The target is a DUF4242 domain-containing protein from Pseudomonadota.

Target sequence: MPTLYYVQGFRAKGRKLEPDVPQAKKTAEAAIAAAERIALTRAGVWAYSADVDVEADTYDEPKVLFSAGTLPEGLLG

Starting antibody Fv, numbered sequentially along each chain (H: marks heavy, L: light, and target residues have no prefix): VH: QVQLVQSGAEVKKPGASVKVSCKAFGYTFTDHNLHWVRQAPGQGLEWVGWILPKYGASNYAQKFQGRVTMTRDTSISTAYMELSRLRSDDTAVYYCARVHRYTTILDIWGQGTMVTVSS VL: DIQMTQSPSSVSASVGDRVTIACRASESIDIFLNWYQQRPGKAPQLLIYAASNLLSGVPSRFSGSGSGTDFTLTINSLQPEDFATYYCQQFLEYPLTFGGGTKLEIK

Computed backbone of the complex, before any changes:
Amino acid sequence: MPTLYYVQGFRAKGRKLEPDVPQAKKTAEAAIAAAERIALTRAGVWAYSADVDVEADTYDEPKVLFSAGTLPEGLLG
Amino acid sequence: QVQLVQSGAEVKKPGASVKVSCKAFGYTFTDHNLHWVRQAPGQGLEWVGWILPKYGASNYAQKFQGRVTMTRDTSISTAYMELSRLRSDDTAVYYCARVHRYTTILDIWGQGTMVTVSS
Amino acid sequence: DIQMTQSPSSVSASVGDRVTIACRASESIDIFLNWYQQRPGKAPQLLIYAASNLLSGVPSRFSGSGSGTDFTLTINSLQPEDFATYYCQQFLEYPLTFGGGTKLEIK
């Protein structure tokens, strides 16, 4: 069960937030650094880690590594 | 059972458009992103683009920019890929594929739709 | 774009053989590599994700290894149902890119 790292920004589009595609990063540190850079040009951003089991019937919630700005309601709980 | 079921084969002339559908079963359609990948006869796999069904947001490989449109209808759990100004080298099987949640891993694939472009 | 190179392009082997398929990335992709099996006339199916993780329905004779730029898919004790084309695919960066495939033929 590998741990994978991602960063995802959110663009403001009128009253809504439109997500960027999640981008994979090689390390937690790279995901956080990317999130800090993306925060400068996005309405919101998060970096997270996921312990991945593709066939699990249930998904563990990802661990939030970093977040900034405005995120969709319910994203972080 | 999780599956993606695609529309049937199409035969088109150069210059026409084609719209392929991909219906999701056995999971919440808006929880997973979808990608489109094509395979020309006897060739390898080529990424076309993705759509986020919850938001309708999409992004396309540069090669298809301006010719492809990805849409969805969440009320019937169906995604669509429309390719315009068809050329003979667009002849391929077109697949939709589901992304594992929170990742970018393509875990479930549709059966494919053969699109033949011939003059 | 990250280019994926597979070798060999085809291999002919007997039931019971050990077969090794190589995949090389044009730049480091760490473990962000998947392997797919495509049987004739069928869609690709995910076989191995993140370099070395088998799906539970995949026979244990399949294994994946490597990180960085060099990856290997190994089939120990080849069976008749393993006749297929195998693709590697990186998922670190967009566009997602695939290797050219390796066609495995059973003698």
């Amino acid at each position: 069960m590998p741990t994978l790292y991602y960063v995802q920004g959110f663009r403001a589009k009128g009253r809504k937030l439109e997500p960027d595609v999640p981008q994979a990063k090689k390390t937690a540190e790279a995901a956080i650094a990317a999130a800090e850079r993306i925060a400068l040009t996005r309405a919101g951003v998060w970096a997270y880690s996921a312990d991945v089991d593709v066939e699990a019937d249930t998904y563990d919630e990802p661990k939030v590594l970093f977040s900034a700005g405005t995120l969709p309601e319910g994203l972080l709980g | 059972q999780v599956q993606l079921v695609q529309s049937g084969a199409e035969v088109k002339k150069p210059g026409a458009s084609v719209k392929v559908s991909c219906k999701a079963f056995g999971y919440t359609f808006t929880d997973h992103n979808l990608h489109w990948v094509r395979q020309a006869p006897g060739q390898g796999l080529e990424w076309v683009g993705w759509i986020l069904p919850k938001y309708g947001a999409s992004n396309y490989a540069q090669k298809f920019q301006g010719r492809v449109t990805m849409t969805r209808d969440t009320s019937i759990s169906t995604a669509y890929m429309e390719l315009s100004r068809l050329r003979s080298d667009d002849t391929a099987v077109y697949y939709c594929a589901r992304v594992h949640r929170y990742t970018t891993i393509l875990d479930i694939w549709g059966q494919g739709t053969m699109v033949t472009v011939s003059s | 774009d990250i280019q994926m190179t597979q070798s060999p392009s085809s291999v002919s082997a007997s039931v019971g053989d050990r077969v090794t398929i190589a995949c090389r990335a044009s730049e480091s992709i760490d473990i962000f590599l998947n392997w797919y099996q495509q049987r004739p006339g069928k869609a690709p199916q995910l076989l191995i994700y993140a370099a070395s993780n088998l799906l539970s329905g995949v026979p244990s004779r399949f294994s994946g290894s490597g990180s960085g730029t060099d990856f290997t898919l190994t089939i120990n004790s080849l069976q008749p149902e393993d006749f297929a084309t195998y693709y590697c695919q990186q998922f670190l960066e967009y566009p997602l890119t695939f290797g050219g495939g390796t066609k495995l033929e059973i003698k």

All structures and binding changes here are computed predictions, not measurements.

## Round 1: H:Tyr55 to Met

H:Tyr55, in CDR-H2, rests on the target's Pro19. Should we expect methionine to leave binding intact, or change it? The prediction leaves it intact. Methionine keeps Pro19 and reaches Leu17 and Pro72, but L:Ser28 and L:Leu92 let go of Lys26, perhaps cancelling any gain. Tyrosine stays.

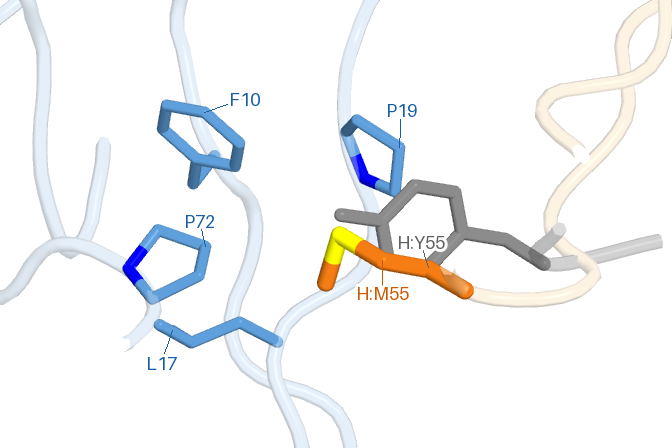
H:Tyr55 to Met beside Leu17, Pro19 and Pro72, with the old side chain gray, the new one orange and target residues blue. The close-ups each come from a single predicted structure, whose polar contacts are dashed; only those that persist from model to model count as bonds in the text.

## Round 2: H:Thr104 to Val, H:Asp107 to Phe

In CDR-H3, H:Thr104 hydrogen-bonds to Tyr6 and H:Asp107 touches Val54. Should this double swap bind worse than the best design so far? No, it is predicted to bind about the same. Valine loses the Tyr6 bonds, while phenylalanine adds Glu55, and H:Arg98 and H:His100 engage Asp57. These changes may offset each other, and neither swap is kept.

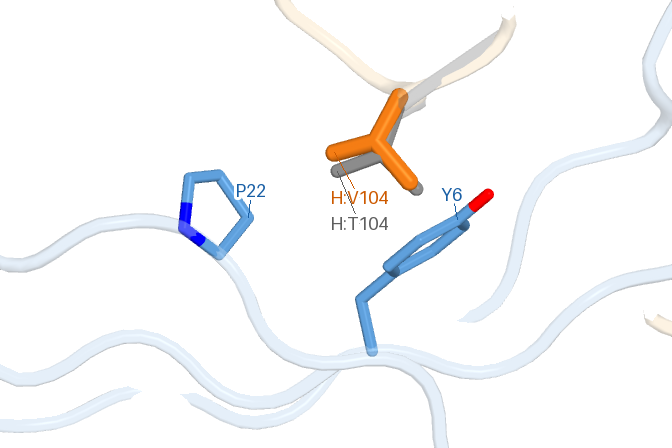
H:Thr104 to Val, with Tyr6 and Pro22.

## Round 3: L:Ala50 to Val

L:Ala50, in CDR-L2, sits against Pro2. Would swapping in valine be an upgrade? No, the prediction is more of a wash. The larger side chain also reaches Leu4, but hydrogen bonds to Lys26 and Glu55 drop out elsewhere, possibly evening things out. Alanine remains.

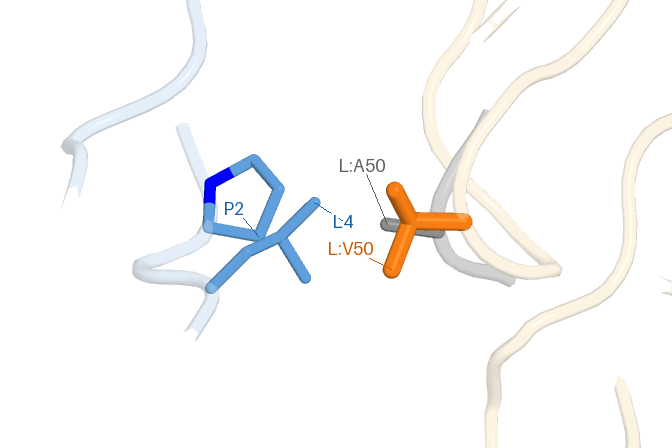
L:Ala50 to Val, with Pro2 and Leu4.

## Round 4: L:Tyr49 to Trp

The framework residue L:Tyr49 lies against Pro2 and Val54 and hydrogen-bonds to the Val52 backbone. Is the tryptophan variant a stronger binder or a weaker one? A weaker one, by prediction, so it is dropped. Its modelled placement is too uncertain to read contacts from, though the missing hydroxyl and bulkier ring are plausible causes.

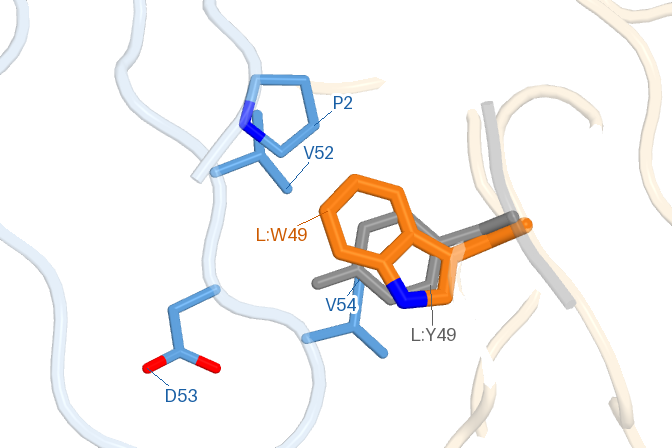
L:Tyr49 to Trp, with Pro2, Val52 and Val54.

## Round 5: L:Asp30 to Ser

L:Asp30, in CDR-L1, touches Lys26. Does serine make a tighter or a looser binder? Tighter, as computed, and this becomes the best design so far. Serine still meets Lys26, while L:Phe32 loses it, and L:Leu55 takes over from H:Asp107 against Val54. An acid beside a lysine looks attractive, but exposed charges are already well served by water, so a small neutral residue may fit more easily.

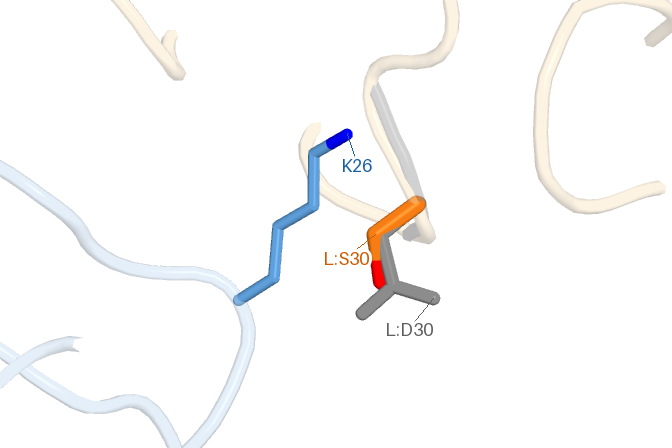
L:Asp30 to Ser, with Lys26.

## Round 6: L:Ser30 to Glu, L:Tyr94 to Phe

L:Ser30 meets Lys26, and L:Tyr94, in CDR-L3, leans on Val21. What is the verdict on swapping both? Unfavorable: predicted binding goes down, and both swaps are discarded. Each new residue keeps the same partner, so the contacts don't explain the drop. The returning negative charge or the missing tyrosine hydroxyl could be responsible.

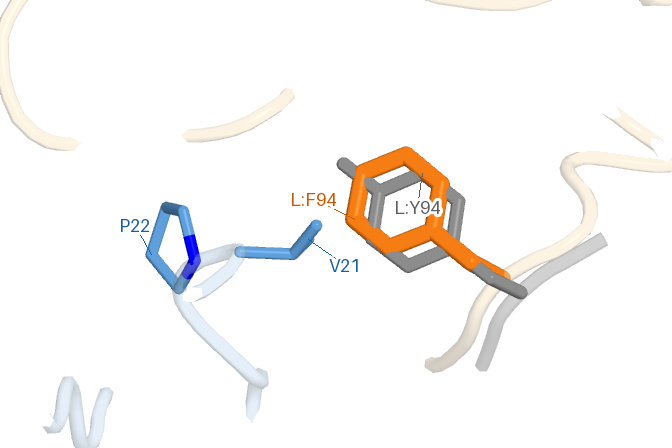
L:Tyr94 to Phe, with Val21 and Pro22.

## Round 7: H:Ala57 to Val

H:Ala57, in CDR-H2, touches Glu18. Should valine change binding or leave it intact? Modelled binding is left intact. Valine meets the same glutamate and nothing new, so its extra carbons seem to have little to do. Alanine stays.

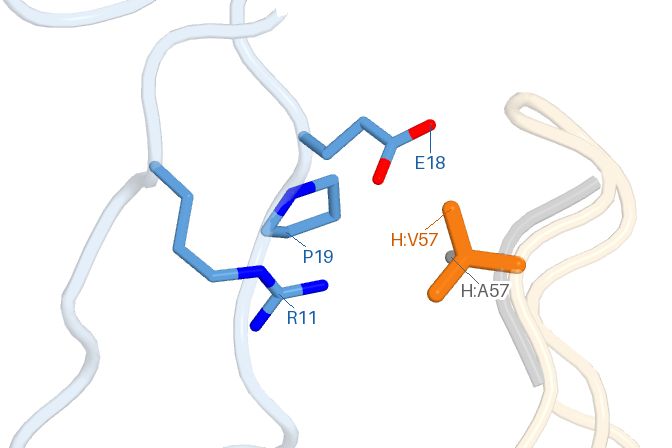
H:Ala57 to Val, with Arg11, Glu18 and Pro19.

## Round 8: H:Leu52 to Ile, H:Asp107 to Ser

H:Leu52, in CDR-H2, rests on Pro19, while H:Asp107 now only grazes Val54. Should this pair of swaps bind worse than the best design so far? No, it is predicted to bind better, and both carry forward.

Isoleucine covers Val21 as well as Pro19, and serine still just brushes Val54. Nearby, H:Arg98 forms a salt bridge with Asp57, and H:Thr103 replaces H:Arg101 against Tyr59. Isoleucine's branching may suit the nonpolar patch, or removing the aspartate may free the arginine. Neither swap can claim the credit alone.

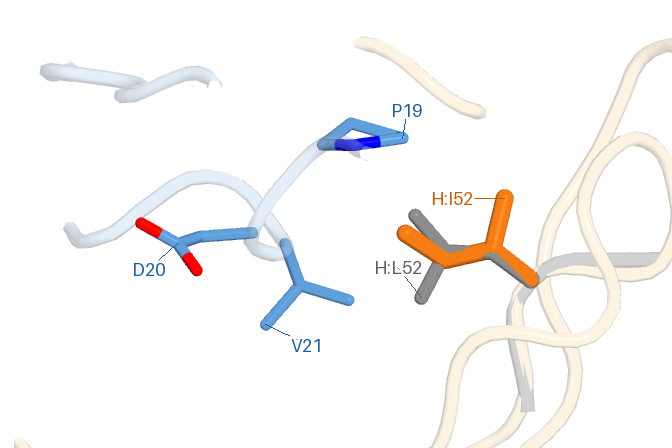
H:Leu52 to Ile, with Pro19, Asp20 and Val21.

## Round 9: H:His32 to Tyr

H:His32, in CDR-H1, is just within reach of Asp57. Suppose tyrosine takes its place: is that an upgrade? No, it computes as a wash. Tyrosine hydrogen-bonds to the Asp57 backbone, but the H:Arg98 salt bridge to that residue disappears. It looks like an even trade, and histidine is retained.

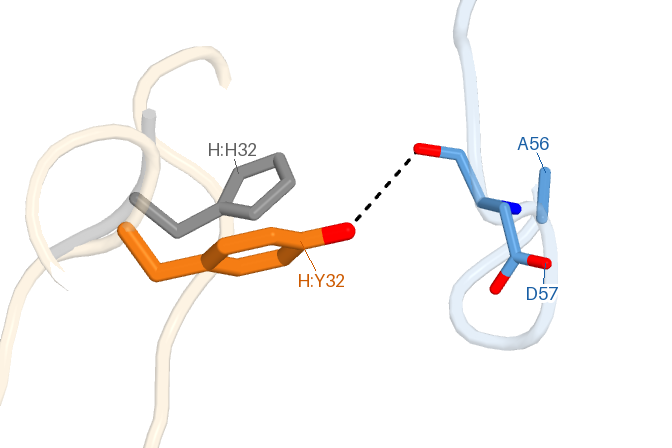
H:His32 to Tyr, with Ala56 and Asp57.

## Round 10: L:Ser30 to Pro

L:Ser30 still sits against Lys26. Which better describes the proline variant, stronger or weaker? It is predicted to be weaker, so serine stays. Proline keeps Lys26 and L:Ile31 gains Leu4, so the contacts offer no explanation. Proline restricts the backbone and removes its amide hydrogen, which this loop may tolerate poorly.

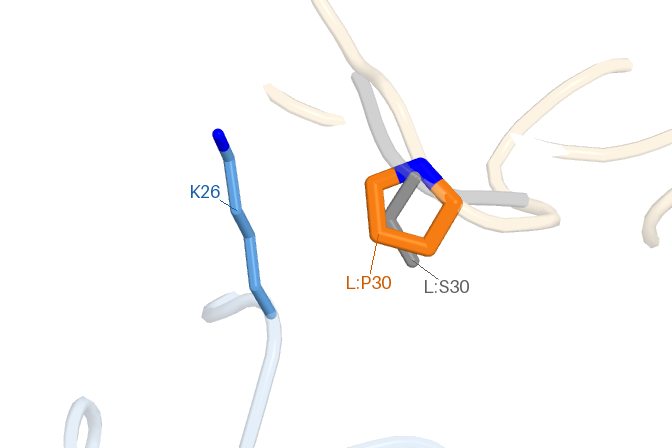
L:Ser30 to Pro, with Lys26.

## Round 11: H:Trp50 to Phe, L:Tyr49 to Leu

H:Trp50, in CDR-H2, lies on Val21, while L:Tyr49 spans Pro2 and Val54 and bonds to the Val52 backbone. Is the double variant tighter or looser? Far looser in the prediction, and it is set aside.

Phenylalanine keeps Val21, but leucine touches only Val52, without the hydrogen bond. H:Thr103 also loses Val52 and Tyr59, though H:Ile105 picks up Val52. Losing the tyrosine looks the likelier cause, but the heavy-chain swap could contribute.

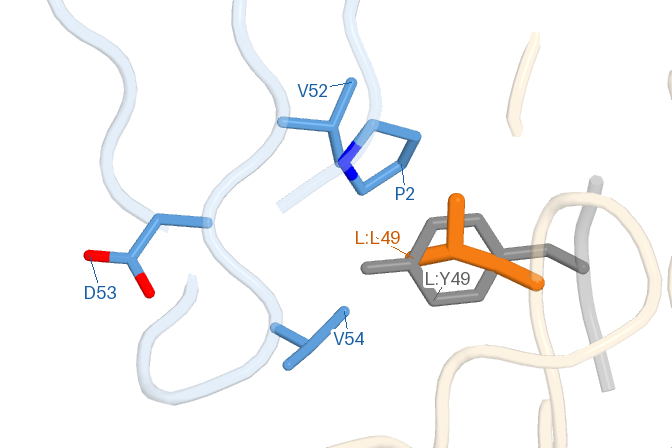
L:Tyr49 to Leu, with Pro2, Val52 and Val54.

## Round 12: L:Phe32 to Leu

L:Phe32, in CDR-L1, spreads across Leu4, Ala24, Lys25 and Lys26. What verdict does leucine get? Favorable: predicted binding goes up, making this the best design so far.

Leucine itself touches only Ala24. In CDR-L3, however, L:Phe91 replaces L:Leu92 against Ala24, and L:Tyr94 gains a hydrogen bond to the Pro22 backbone. Removing the rigid ring may let the neighboring loop settle more comfortably onto the target.

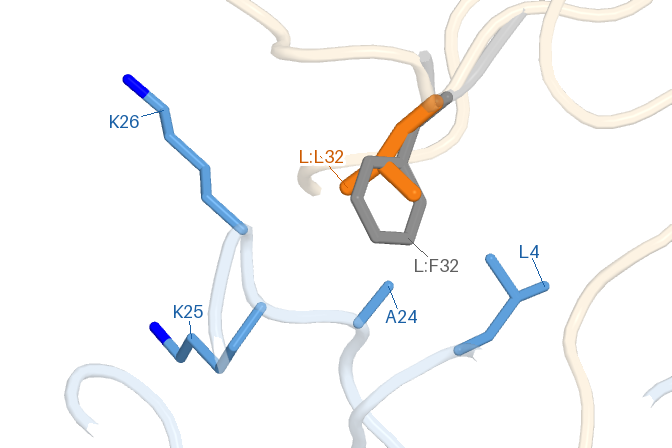
L:Phe32 to Leu, with Leu4, Ala24, Lys25 and Lys26.

## Round 13: H:Ala57 to Val

H:Ala57 still touches Glu18, though the design around it has changed. Should we expect valine to alter binding here? No, predicted binding is about the same. As in round 7, valine finds only Glu18, suggesting that extra nonpolar bulk has nothing useful to cover. The swap is not kept.

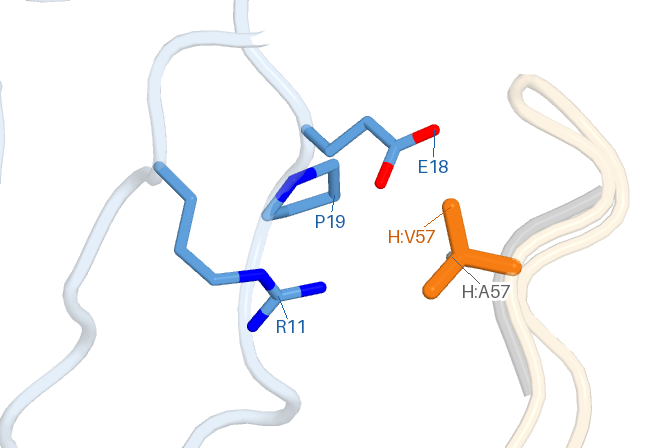
H:Ala57 to Val, with Arg11, Glu18 and Pro19.

## Round 14: H:Tyr102 to Trp

H:Tyr102, in CDR-H3, nestles against Trp46, Tyr48 and Pro62, and its backbone hydrogen-bonds to Tyr48. Should tryptophan bind worse than the best design so far? No, about equally, as modelled. It preserves all of this and adds Leu76. Either aromatic ring seems adequate, and both offer the same backbone for the bond. Tyrosine stays.

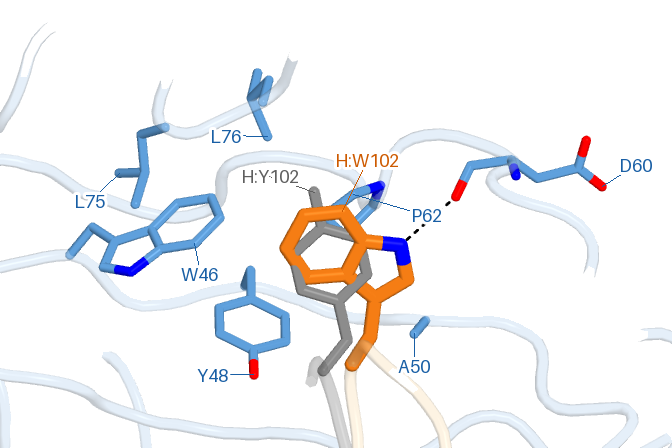
H:Tyr102 to Trp, with Trp46, Tyr48, Pro62 and Leu76.

## Round 15: H:His32 to Gln, L:Tyr49 to Trp

H:His32 skims Asp57, while L:Tyr49 contacts Pro2, Val52 and Val54 and bonds to the Val52 backbone. Would these swaps be an upgrade? No, a predicted downgrade, so neither is kept.

Glutamine also only skims Asp57. Tryptophan keeps the nonpolar partners but loses the hydrogen bond, while L:Ala50 leaves Pro2 and L:Tyr94 gains Gln23. Together with rounds 4 and 11, this suggests that nonpolar contact cannot replace the tyrosine's hydroxyl and fit.

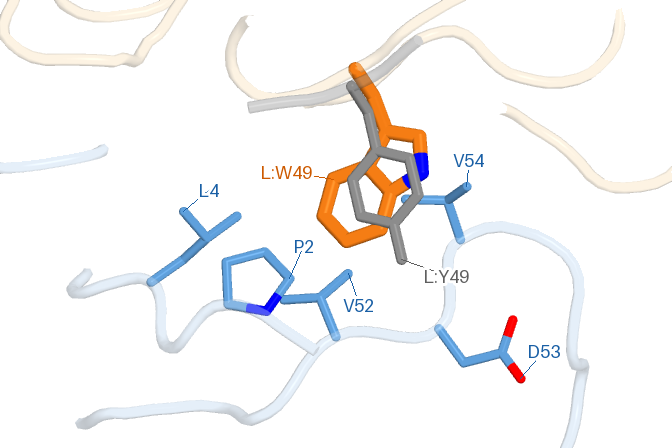
L:Tyr49 to Trp, with Pro2, Leu4, Val52 and Val54.

## Round 16: L:Glu93 to Asp

L:Glu93, in CDR-L3, hardly reaches Gln23. What is the verdict on the shorter acid? Neutral: computed binding is flat. Aspartate hydrogen-bonds to Gln23, but that may simply replace bonds both residues would make with water. Glutamate remains.

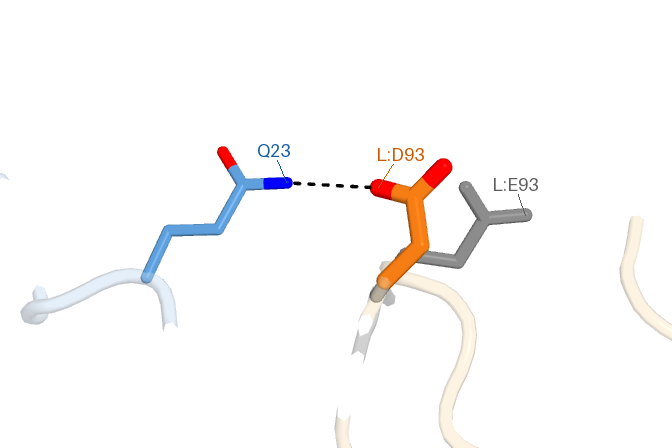
L:Glu93 to Asp, with Gln23.

## What this target wants

The best design overall comes from round 12 and combines L:Asp30 to Ser, H:Leu52 to Ile, H:Asp107 to Ser and L:Phe32 to Leu. It is predicted to bind far better than the start, with a confidently modelled interface.

Final design: VH: QVQLVQSGAEVKKPGASVKVSCKAFGYTFTDHNLHWVRQAPGQGLEWVGWIIPKYGASNYAQKFQGRVTMTRDTSISTAYMELSRLRSDDTAVYYCARVHRYTTILSIWGQGTMVTVSS VL: DIQMTQSPSSVSASVGDRVTIACRASESISILLNWYQQRPGKAPQLLIYAASNLLSGVPSRFSGSGSGTDFTLTINSLQPEDFATYYCQQFLEYPLTFGGGTKLEIK

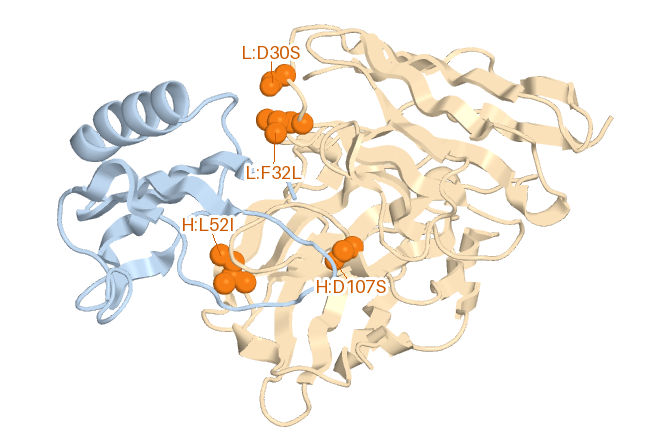
The final complex, with the target pale blue, the binder pale orange and side chains that differ from the start as orange spheres.

The predictions most consistently favor keeping L:Tyr49, whose ring lies against Pro2, Val52 and Val54 while its hydroxyl bonds to the target backbone. CDR-H3 supplies an aromatic at H:102, either tyrosine or tryptophan, for Trp46, Tyr48 and Pro62. It also bonds to Tyr6 through H:Thr104 and to Asp57 through H:Arg98, although variants that traded those bonds for other contacts came out about level.

In CDR-L1, the predictions favor restraint: a small, neutral serine at L:30 beside Lys26, and leucine over phenylalanine at L:32. The Pro19 and Val21 patch is covered by nonpolar and aromatic side chains, including H:Trp50, H:Ile52 and L:Tyr94, with the isoleucine favored in combination with serine at H:107.

The predictions argue against tryptophan at L:49 and proline or aspartate at L:30. Leucine at L:49 and glutamate at L:30 are suspect too, though each was tried only with another swap. Added bulk at L:50, H:57 or H:102 brings no predicted gain, so judge a swap by how the whole interface responds, not just by what the new side chain touches.